# Tuning a minibinder against a putative DNA glycosylase

The target is a putative 3-methyladenine DNA glycosylase from Chthonomonas: MKGSKDVAWVPVSKELFHATTLEVARHLLGVLLIRQEPQALLVGRICEVEAYTQEDPASHSYRGLTGRNRWMFGPPGRAYVYRIYGMHHCFNVVTGEEGRGEAVLIRAVEPLCGQEQMALRRRLSEKGVILSELLTQKPLLRALCSGPARLCEAFGIDTTFNGVDLTDPHSPLFLAKEREPEVVNAPIIATGRIGIRQGRDRQWRFLRADSPFISRPPKREEREALC

The starting design is an 86-residue minibinder: MISIKVMRRGKYEAELFIQDNDDPDDMYEGPRVLLRIRNLSDGENSDGSSESFIEMEADEDDAVDYIENLTEEELRAEAIVAGVPS

A model of the two together, with the target as the first chain:
């Protein structure tokens, strides 16, 4: 059964963040999000992200530092997590220099390891979904982490993760590169971002064109513009 | 809560609602868009619990476009996610 993978990886270096927020967003596609728990290892491959800069009217930081967004202004490579859509969460990777409010929102990941624990957190197990169904029925597997709130629930990410150093493999949550990635130079689509009311003309949602794990598939015209 | 779209695909009905968002701690600016799925083959007694709503994490136009393009198989998976009997 191919739903749970044995993935070789190496933690990302801080050098990943010596780039603009838009460049970091593109570089994070294909990077692994890893949560190390006492009884489970959760791994997802990032397939959909959004970039937010301080000059961007859609960014939480546009009007400056507040109590609610302070973690967005931290050192690059740190987690920024906030509550949204009621009791849900969004997880961001802080970018830019400390003191600037810039980040990359992680919108979706491909679940690679720990799908049973993810299904527990997503409350699929209590609804009678067993692991073999989850791993063989692509729409169910996709539902684990296809959305920023969904992946946070699956990985158990909440506001207690604010400030976590995602470049440190001893952290409870960190980023890693696959040692031998299956796909090199996978096509990337840039589209408008989801759920914003200003800055809608910016094409700052980036996704792997061939991934079925994207939260919102690109529209036909967005896919055609790739070529 | 106001209904903005109803769609049927096979034995499922998907309905989108907008809901005012007056929670000051919620970072989303604007009305929330929620999805309810019903399994019509179970008759009137299959309305389930209040847990059948799915947060769309999108504005109205994006949410309408998304549900209009769901296959029956995909909608069945979302129904399971929402706790709707399949």
């Amino acid at each position: 059964m191919k739903g749970s993978k044995d993935v070789a990886w190496v933690p990302v270096s801080k050098e990943l963040f010596h780039a603009t927020t838009l460049e970091v967003a593109r570089h994070l596609l294909g990077v692994l999000l890893i949560r190390q728990e006492p009884q489970a290892l959760l791994v997802g491959r990032i397939c959909e992200v959004e970039a937010y800069t301080q000059e961007d009217p859609a960014s939480h930081s546009y009007r400056g530092l507040t109590g609610r967004n302070r973690w967005m202004f931290g050192p690059p490579g740190r987690a920024y997590v906030y509550r949204i859509y009621g009791m849900h969460h969004c997880f961001n990777v802080v970018t830019g220099e400390e003191g600037r409010g810039e980040a990359v929102l992680i919108r979706a990941v491909e679940p690679l390891c720990g799908q049973e624990q993810m299904a527990l957190r997503r409350r699929l197990s209590e609804k009678g979904v067993i692991l073999s169904e989850l791993l063989t029925q692509k729409p169910l597997l996709r539902a684990l982490c296809s959305g920023p709130a969904r992946l946070c629930e699956a990985f158990g990410i909440d506001t207690t993760f604010n400030g976590v150093d995602l470049t440190d493999p001893h952290s409870p949550l960190f980023l890693a590169k696959e040692r031998e990635p299956e796909v090199v130079n996978a096509p990337i689509i840039a589209t408008g971002r989801i759920g914003i009311r200003q800055g809608r003309d910016r094409q700052w949602r980036f996704l792997r064109a061939d991934s079925p794990f994207i939260s919102r598939p690109p529209k036909r015209e967005e896919r055609e513009a790739l070529c | 809560m106001i209904s903005i779209k109803v769609m049927r695909r096979g034995k499922y009905e998907a309905e989108l609602f907008i809901q005012d968002n007056d929670d000051p701690d919620d970072m989303y600016e604007g009305p929330r868009v929620l999805l309810r799925i019903r399994n019509l083959s179970d008759g009137e007694n299959s309305d389930g619990s209040s847990e059948s709503f799915i947060e769309m994490e999108a504005d109205e136009d994006d949410a309408v476009d998304y549900i209009e393009n769901l296959t029956e198989e995909e909608l069945r998976a979302e129904a399971i996610v929402a706790g709707v009997p399949s």

The site combines an aromatic and hydrophobic ridge (Tyr82, Ile84, Tyr85, His88), a greasy helical patch (Leu124, Pro139, Leu140) and many arginines. The binder meets it with an acidic loop at positions 23–29, strand 4 and the loop after it, and two helices. Every structure and binding outcome here is a computed prediction, and none comes from an experiment.

## 1. What do E55D and M56P do to the starting design?

The candidate is predicted to bind worse. On strand 4, Asp55 trades glutamate's contacts with the target's Tyr85 and His88 for a salt bridge to Arg107. The previously idle position 56, now proline, meets target Ile84, Tyr85 and Ala149, but binder Glu57 loses its hydrogen bond to Ala149. The rearrangement may cost more than it gains, and the starting design remains the current lead.

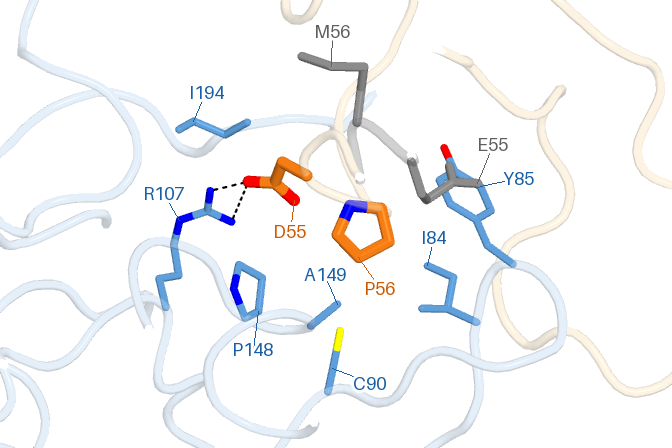
E55D and M56P near target Tyr85, Arg107 and Ala149, with the old binder laid onto the new pose (old side chains gray, new orange, target blue). In every panel, a dashed line is a polar contact in that particular model; a bond that most other predictions lack is treated as absent in the text.

## 2. How does D26S fare with I54P?

The pair is predicted to be neutral and is not kept. In the acidic loop, Ser26 preserves the hydrogen bond to the target's Tyr85 backbone, loses the one to Gly86, and bonds to Arg68 through its own backbone. Pro54, on strand 4, reaches target His88 and Ala149. Gains and losses may simply balance.

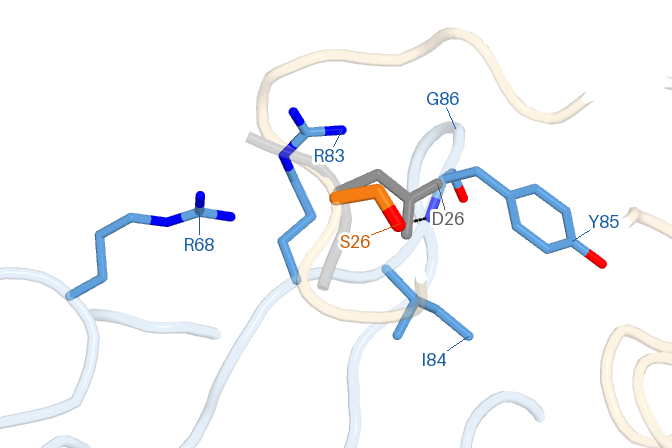
D26S among target Arg68, Arg83, Ile84, Tyr85 and Gly86.

## 3. What if I54P accompanies E55D?

Computed binding goes down. Asp55 leaves the target's Tyr85 and His88 and takes over the Ala149 backbone hydrogen bond from binder Glu57, while Pro54 only grazes Tyr85. Proline lacks a backbone NH and fits strands poorly, so it may displace its neighbor.

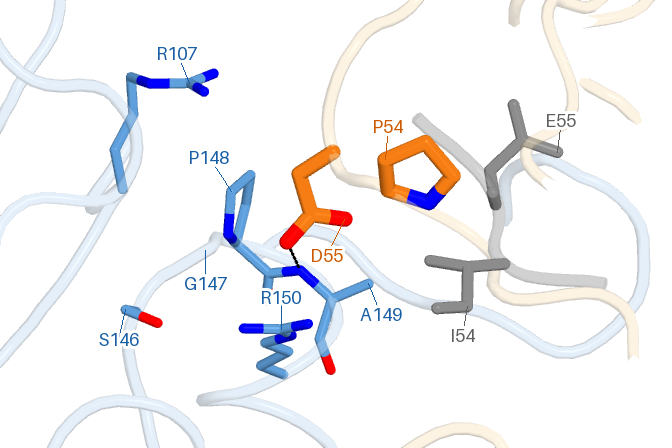
E55D and I54P beside target Gly147, Pro148 and Ala149, with the old binder laid onto the new pose.

## 4. What comes of D62E and R76L, one in each helix?

Predicted binding is much weaker. Glu62 settles against target Ile194, and Leu76 loses arginine's faint touch on Gln137. Farther off, binder Glu55 and Glu57 both release target Tyr85. The small local changes do not explain so large a drop.

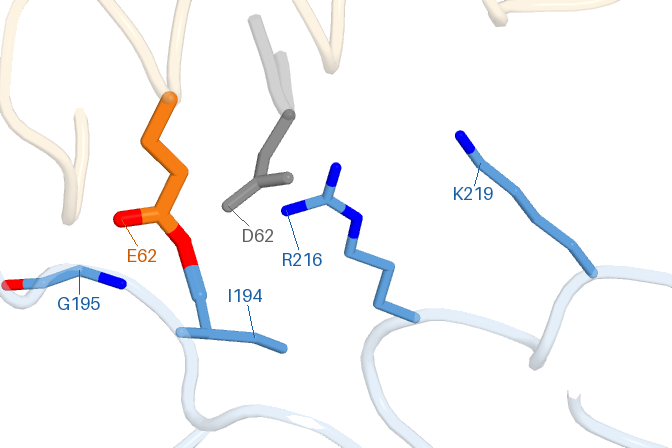
D62E near target Ile194, Gly195, Arg216 and Lys219.

## 5. How does helix 2 respond to R76Q and V81S?

The calculation strongly disfavors them and finds no reliable binding arrangement. Val81 normally rests against the target's Leu124, a hydrophobic contact that small, polar serine would probably serve badly. Arg76 changes too, so the cause is uncertain.

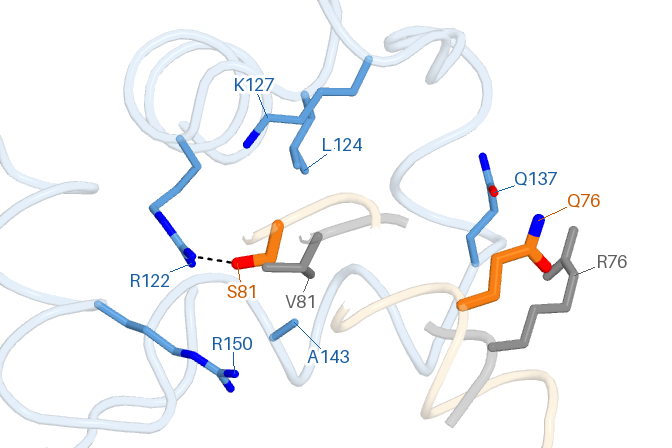
V81S and R76Q with target Leu124, Lys127 and Gln137.

## 6. What about Y66E with E73I?

This candidate is predicted to bind far worse, and its placement is uncertain. In the current lead, Tyr66 of helix 1 lies against target Arg216 and Pro217, while Glu73 of helix 2 touches Pro139. Glutamate complements arginine's charge but lacks the flat ring that suits proline.

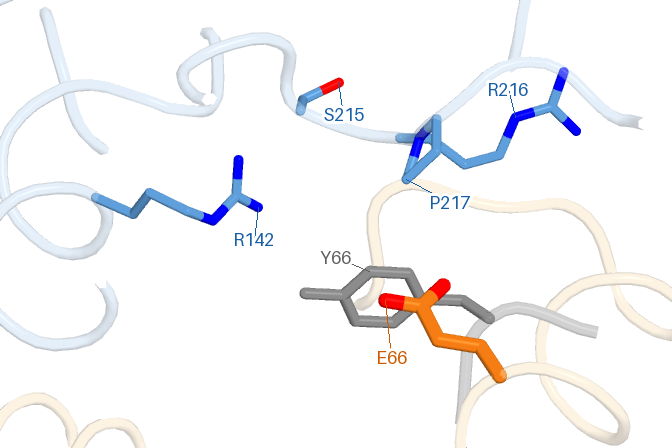
Y66E near target Arg142, Arg216 and Pro217.

## 7. What happens with D23Y and Y28N in the acidic loop?

Computed binding falls sharply. Tyr23 forfeits aspartate's salt bridge to target Arg83 and finds no lasting partner, and binder Asp25 loses its bridge as well. Asn28 keeps target Tyr85 but not Ile84 or Gly195. Lost charge pairing and lost aromatic surface could both contribute.

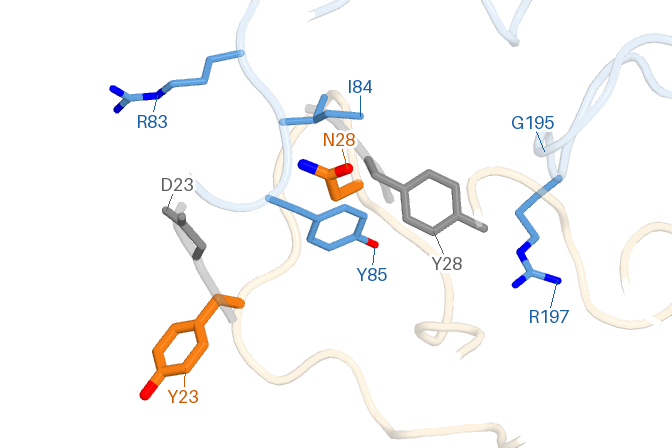
Y28N and D23Y around target Arg83, Ile84, Tyr85 and Gly195.

## 8. What is the effect of M27E and R32H?

Together they are predicted to be highly deleterious. The loop's Met27 nestles among target His60, Arg68, Tyr82 and Ile84, hydrogen-bonding backbone to backbone with Arg83. Glu27 forms a salt bridge with Arg68 but otherwise retains only His60. Although His32 on strand 3 meets target Tyr85, binder Asp26 loses its hydrogen bonds. This pocket seems to prefer a nonpolar occupant.

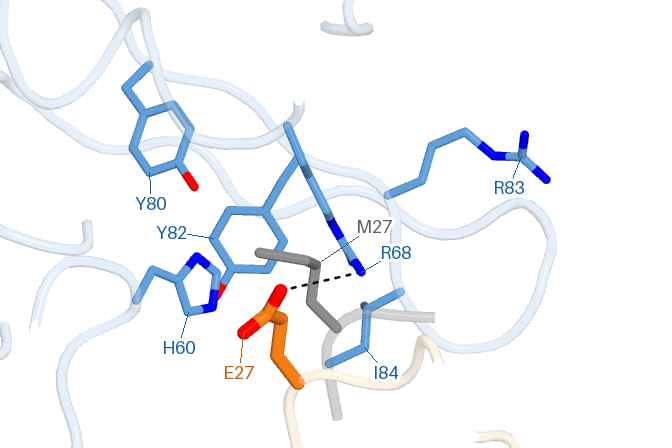
M27E among target His60, Arg68, Tyr82, Arg83 and Ile84.

## 9. How does Y66E do alongside R76K?

Predicted binding is far weaker, again with no dependable model of the complex. Lysine preserves the charge at position 76, which only brushes target Gln137. Suspicion therefore falls on losing the Tyr66 ring, though no candidate isolates that mutation.

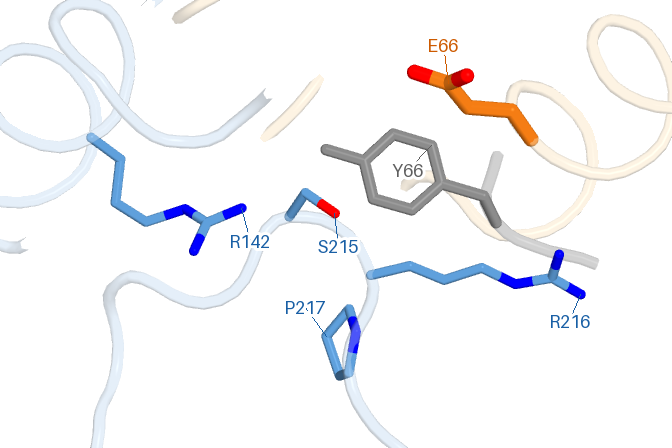
Y66E beside target Ser215, Arg216 and Pro217.

## 10. Where do E51K and E55Q take strand 4?

Computed binding goes down. Position 51 makes no lasting target contact as either residue, while Gln55 holds the target's Tyr85 but loses His88. Both mutations make the binder less negative, which may suit this arginine-rich site poorly.

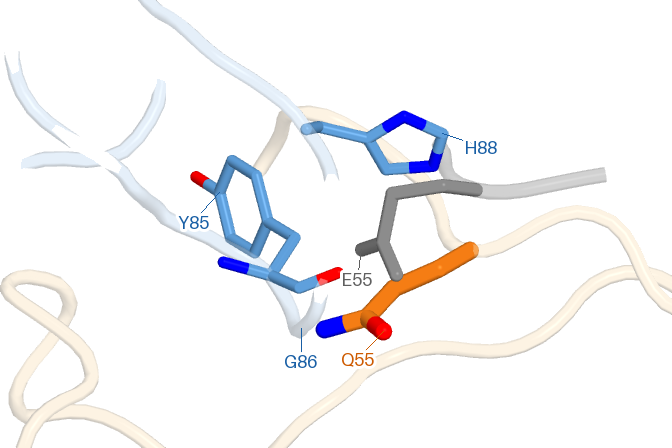
E55Q near target Tyr85, Gly86 and His88.

## 11. What follows from D25N and A77I?

The pair is strongly disfavored by the calculation. Uncharged Asn25 gives up the loop's salt bridge to target Arg83. Ile77 touches target Pro139 and Leu140 just as alanine does, but binder Tyr66 comes away from Arg216 and Pro217. The bulkier side chain may wedge the helices off the surface.

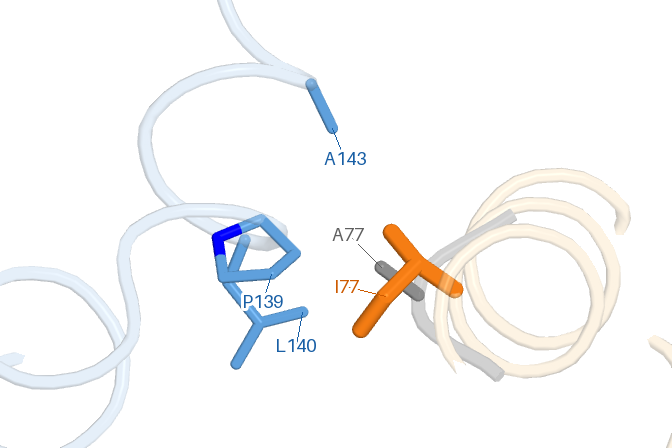
A77I against target Pro139, Leu140 and Ala143.

## 12. How do D26E and E78L compare with the current lead?

They are predicted to bind much worse, with no trustworthy docked structure. Leucine cannot make the salt bridge that links Glu78 of helix 2 to target Arg150. The longer Glu26 may also overshoot the target backbone at Tyr85 and Gly86.

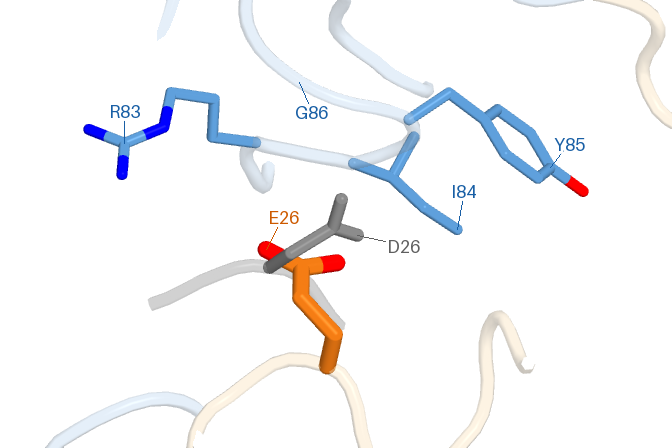
D26E near target Ile84, Tyr85 and Gly86, with the variant laid onto the earlier design's pose.

## 13. What if D25N comes with E57L?

Predicted binding is about the same, and the current lead stands. Asn25 again loses its bridge to target Arg83. Leu57, just past strand 4, gives up the Ala149 hydrogen bond but lies against target Ile84, Tyr85 and Ala149. That hydrophobic fit may offset the lost charge pair; alternatively, D25N costs little and A77I explains candidate 11.

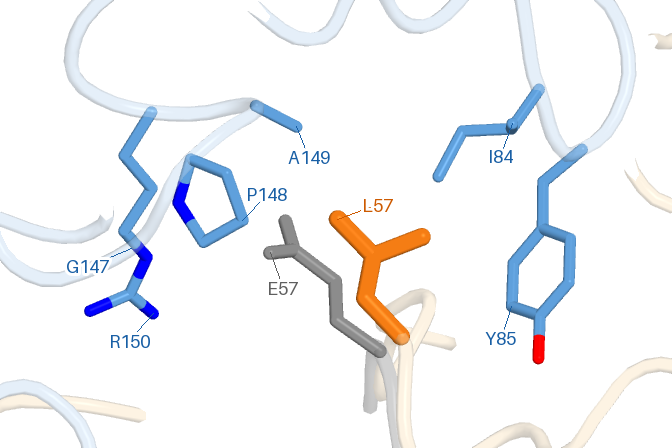
E57L beside target Ile84, Tyr85 and Ala149.

## 14. What do R32P and I54E do in the strands?

Computed binding drops steeply, and the binder cannot be placed with confidence. Arg32 only skims target Tyr85 and Gly86, and Ile54 hardly reaches Arg150, so contacts explain little. Proline in strand 3 might disturb the binder's own fold.

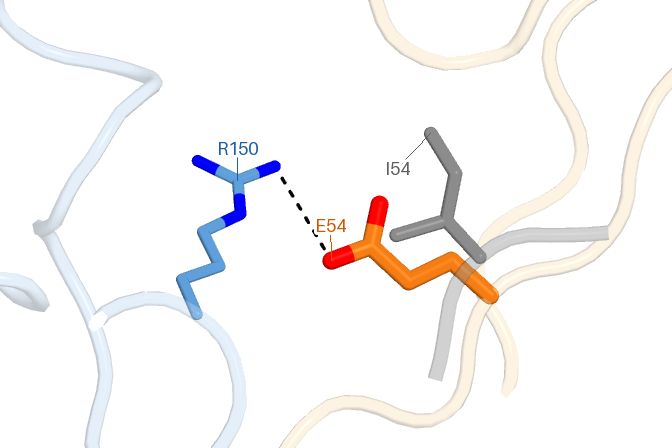
I54E near target Arg150.

## 15. What happens when D26S meets E55D?

The candidate is predicted to bind better and becomes the current lead. Ser26 repeats its hydrogen bonds to target Arg68 and the Tyr85 backbone, while binder Asn21 and Asp23 close in on Tyr85. With no new proline beside it, Asp55 stays with target Tyr85 and His88 and adds a hydrogen bond to Tyr85. Shorter side chains may fit this ridge more snugly, though neither mutation is tested alone.

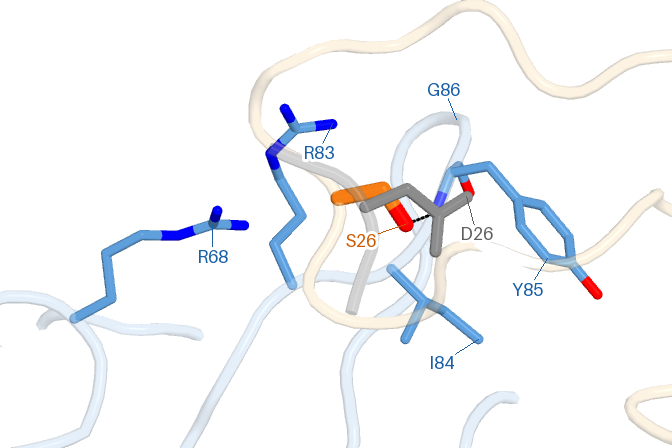
D26S with target Arg68, Ile84 and Tyr85.

## 16. What do Y28H and E57M do on that background?

The pair is predicted to be beneficial and is kept. His28 preserves a ring against target Ile84 and Tyr85. Met57 exchanges glutamate's Ala149 hydrogen bond for contact with target Ile84, His88 and Ala149, and binder Asp55 shifts its hydrogen bond to His88. Flexible, nonpolar methionine plausibly suits this spot, but the two mutations share the credit.

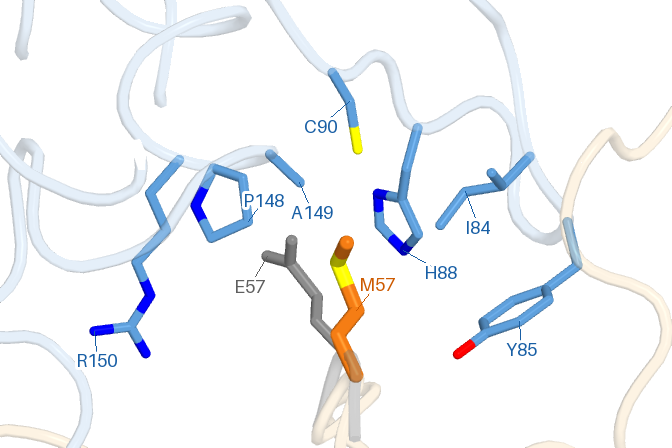
E57M among target Ile84, Tyr85, His88 and Ala149.

## What the target wants

The best design carries D26S, Y28H, E55D and E57M, and is predicted to bind far better than the start: MISIKVMRRGKYEAELFIQDNDDPDSMHEGPRVLLRIRNLSDGENSDGSSESFIDMMADEDDAVDYIENLTEEELRAEAIVAGVPS

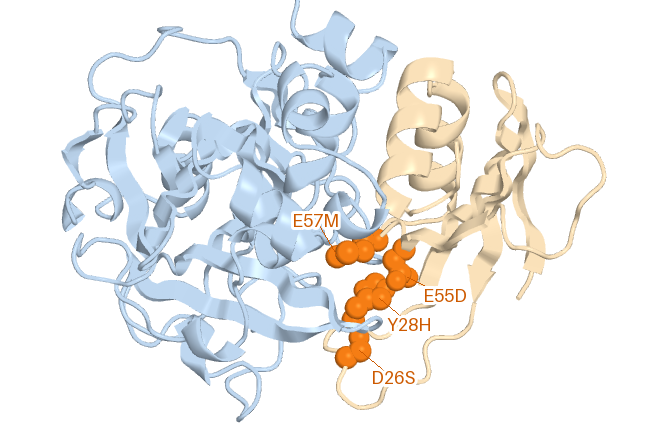
The final complex, with the target pale blue, the binder pale orange and the changed side chains as orange spheres.

Since mutations come in pairs, preferences at individual positions are inferences. Around the target's Ile84, Tyr85 and His88, the predictions favor a binder with small polar residues at 26 and 55, a ring at 28 and a flexible hydrophobic chain at 57, with Met27 in the neighboring pocket.

They also favor keeping binder acids at 23, 59 and 78, opposite target Arg83, Arg200 and Arg150; the charge at 25 looks more negotiable. The helices appear best served by Tyr66 against target Pro217, a small Ala77 against Pro139 and Leu140, and a nonpolar Val81 against Leu124.

The calculation disfavors candidates that put glutamate at 27 or 66 or replace Arg76, and none that adds proline in or beside a strand improves predicted binding. Even on this positively charged surface, the predictions argue against trading a well-fitted nonpolar contact for an extra acid.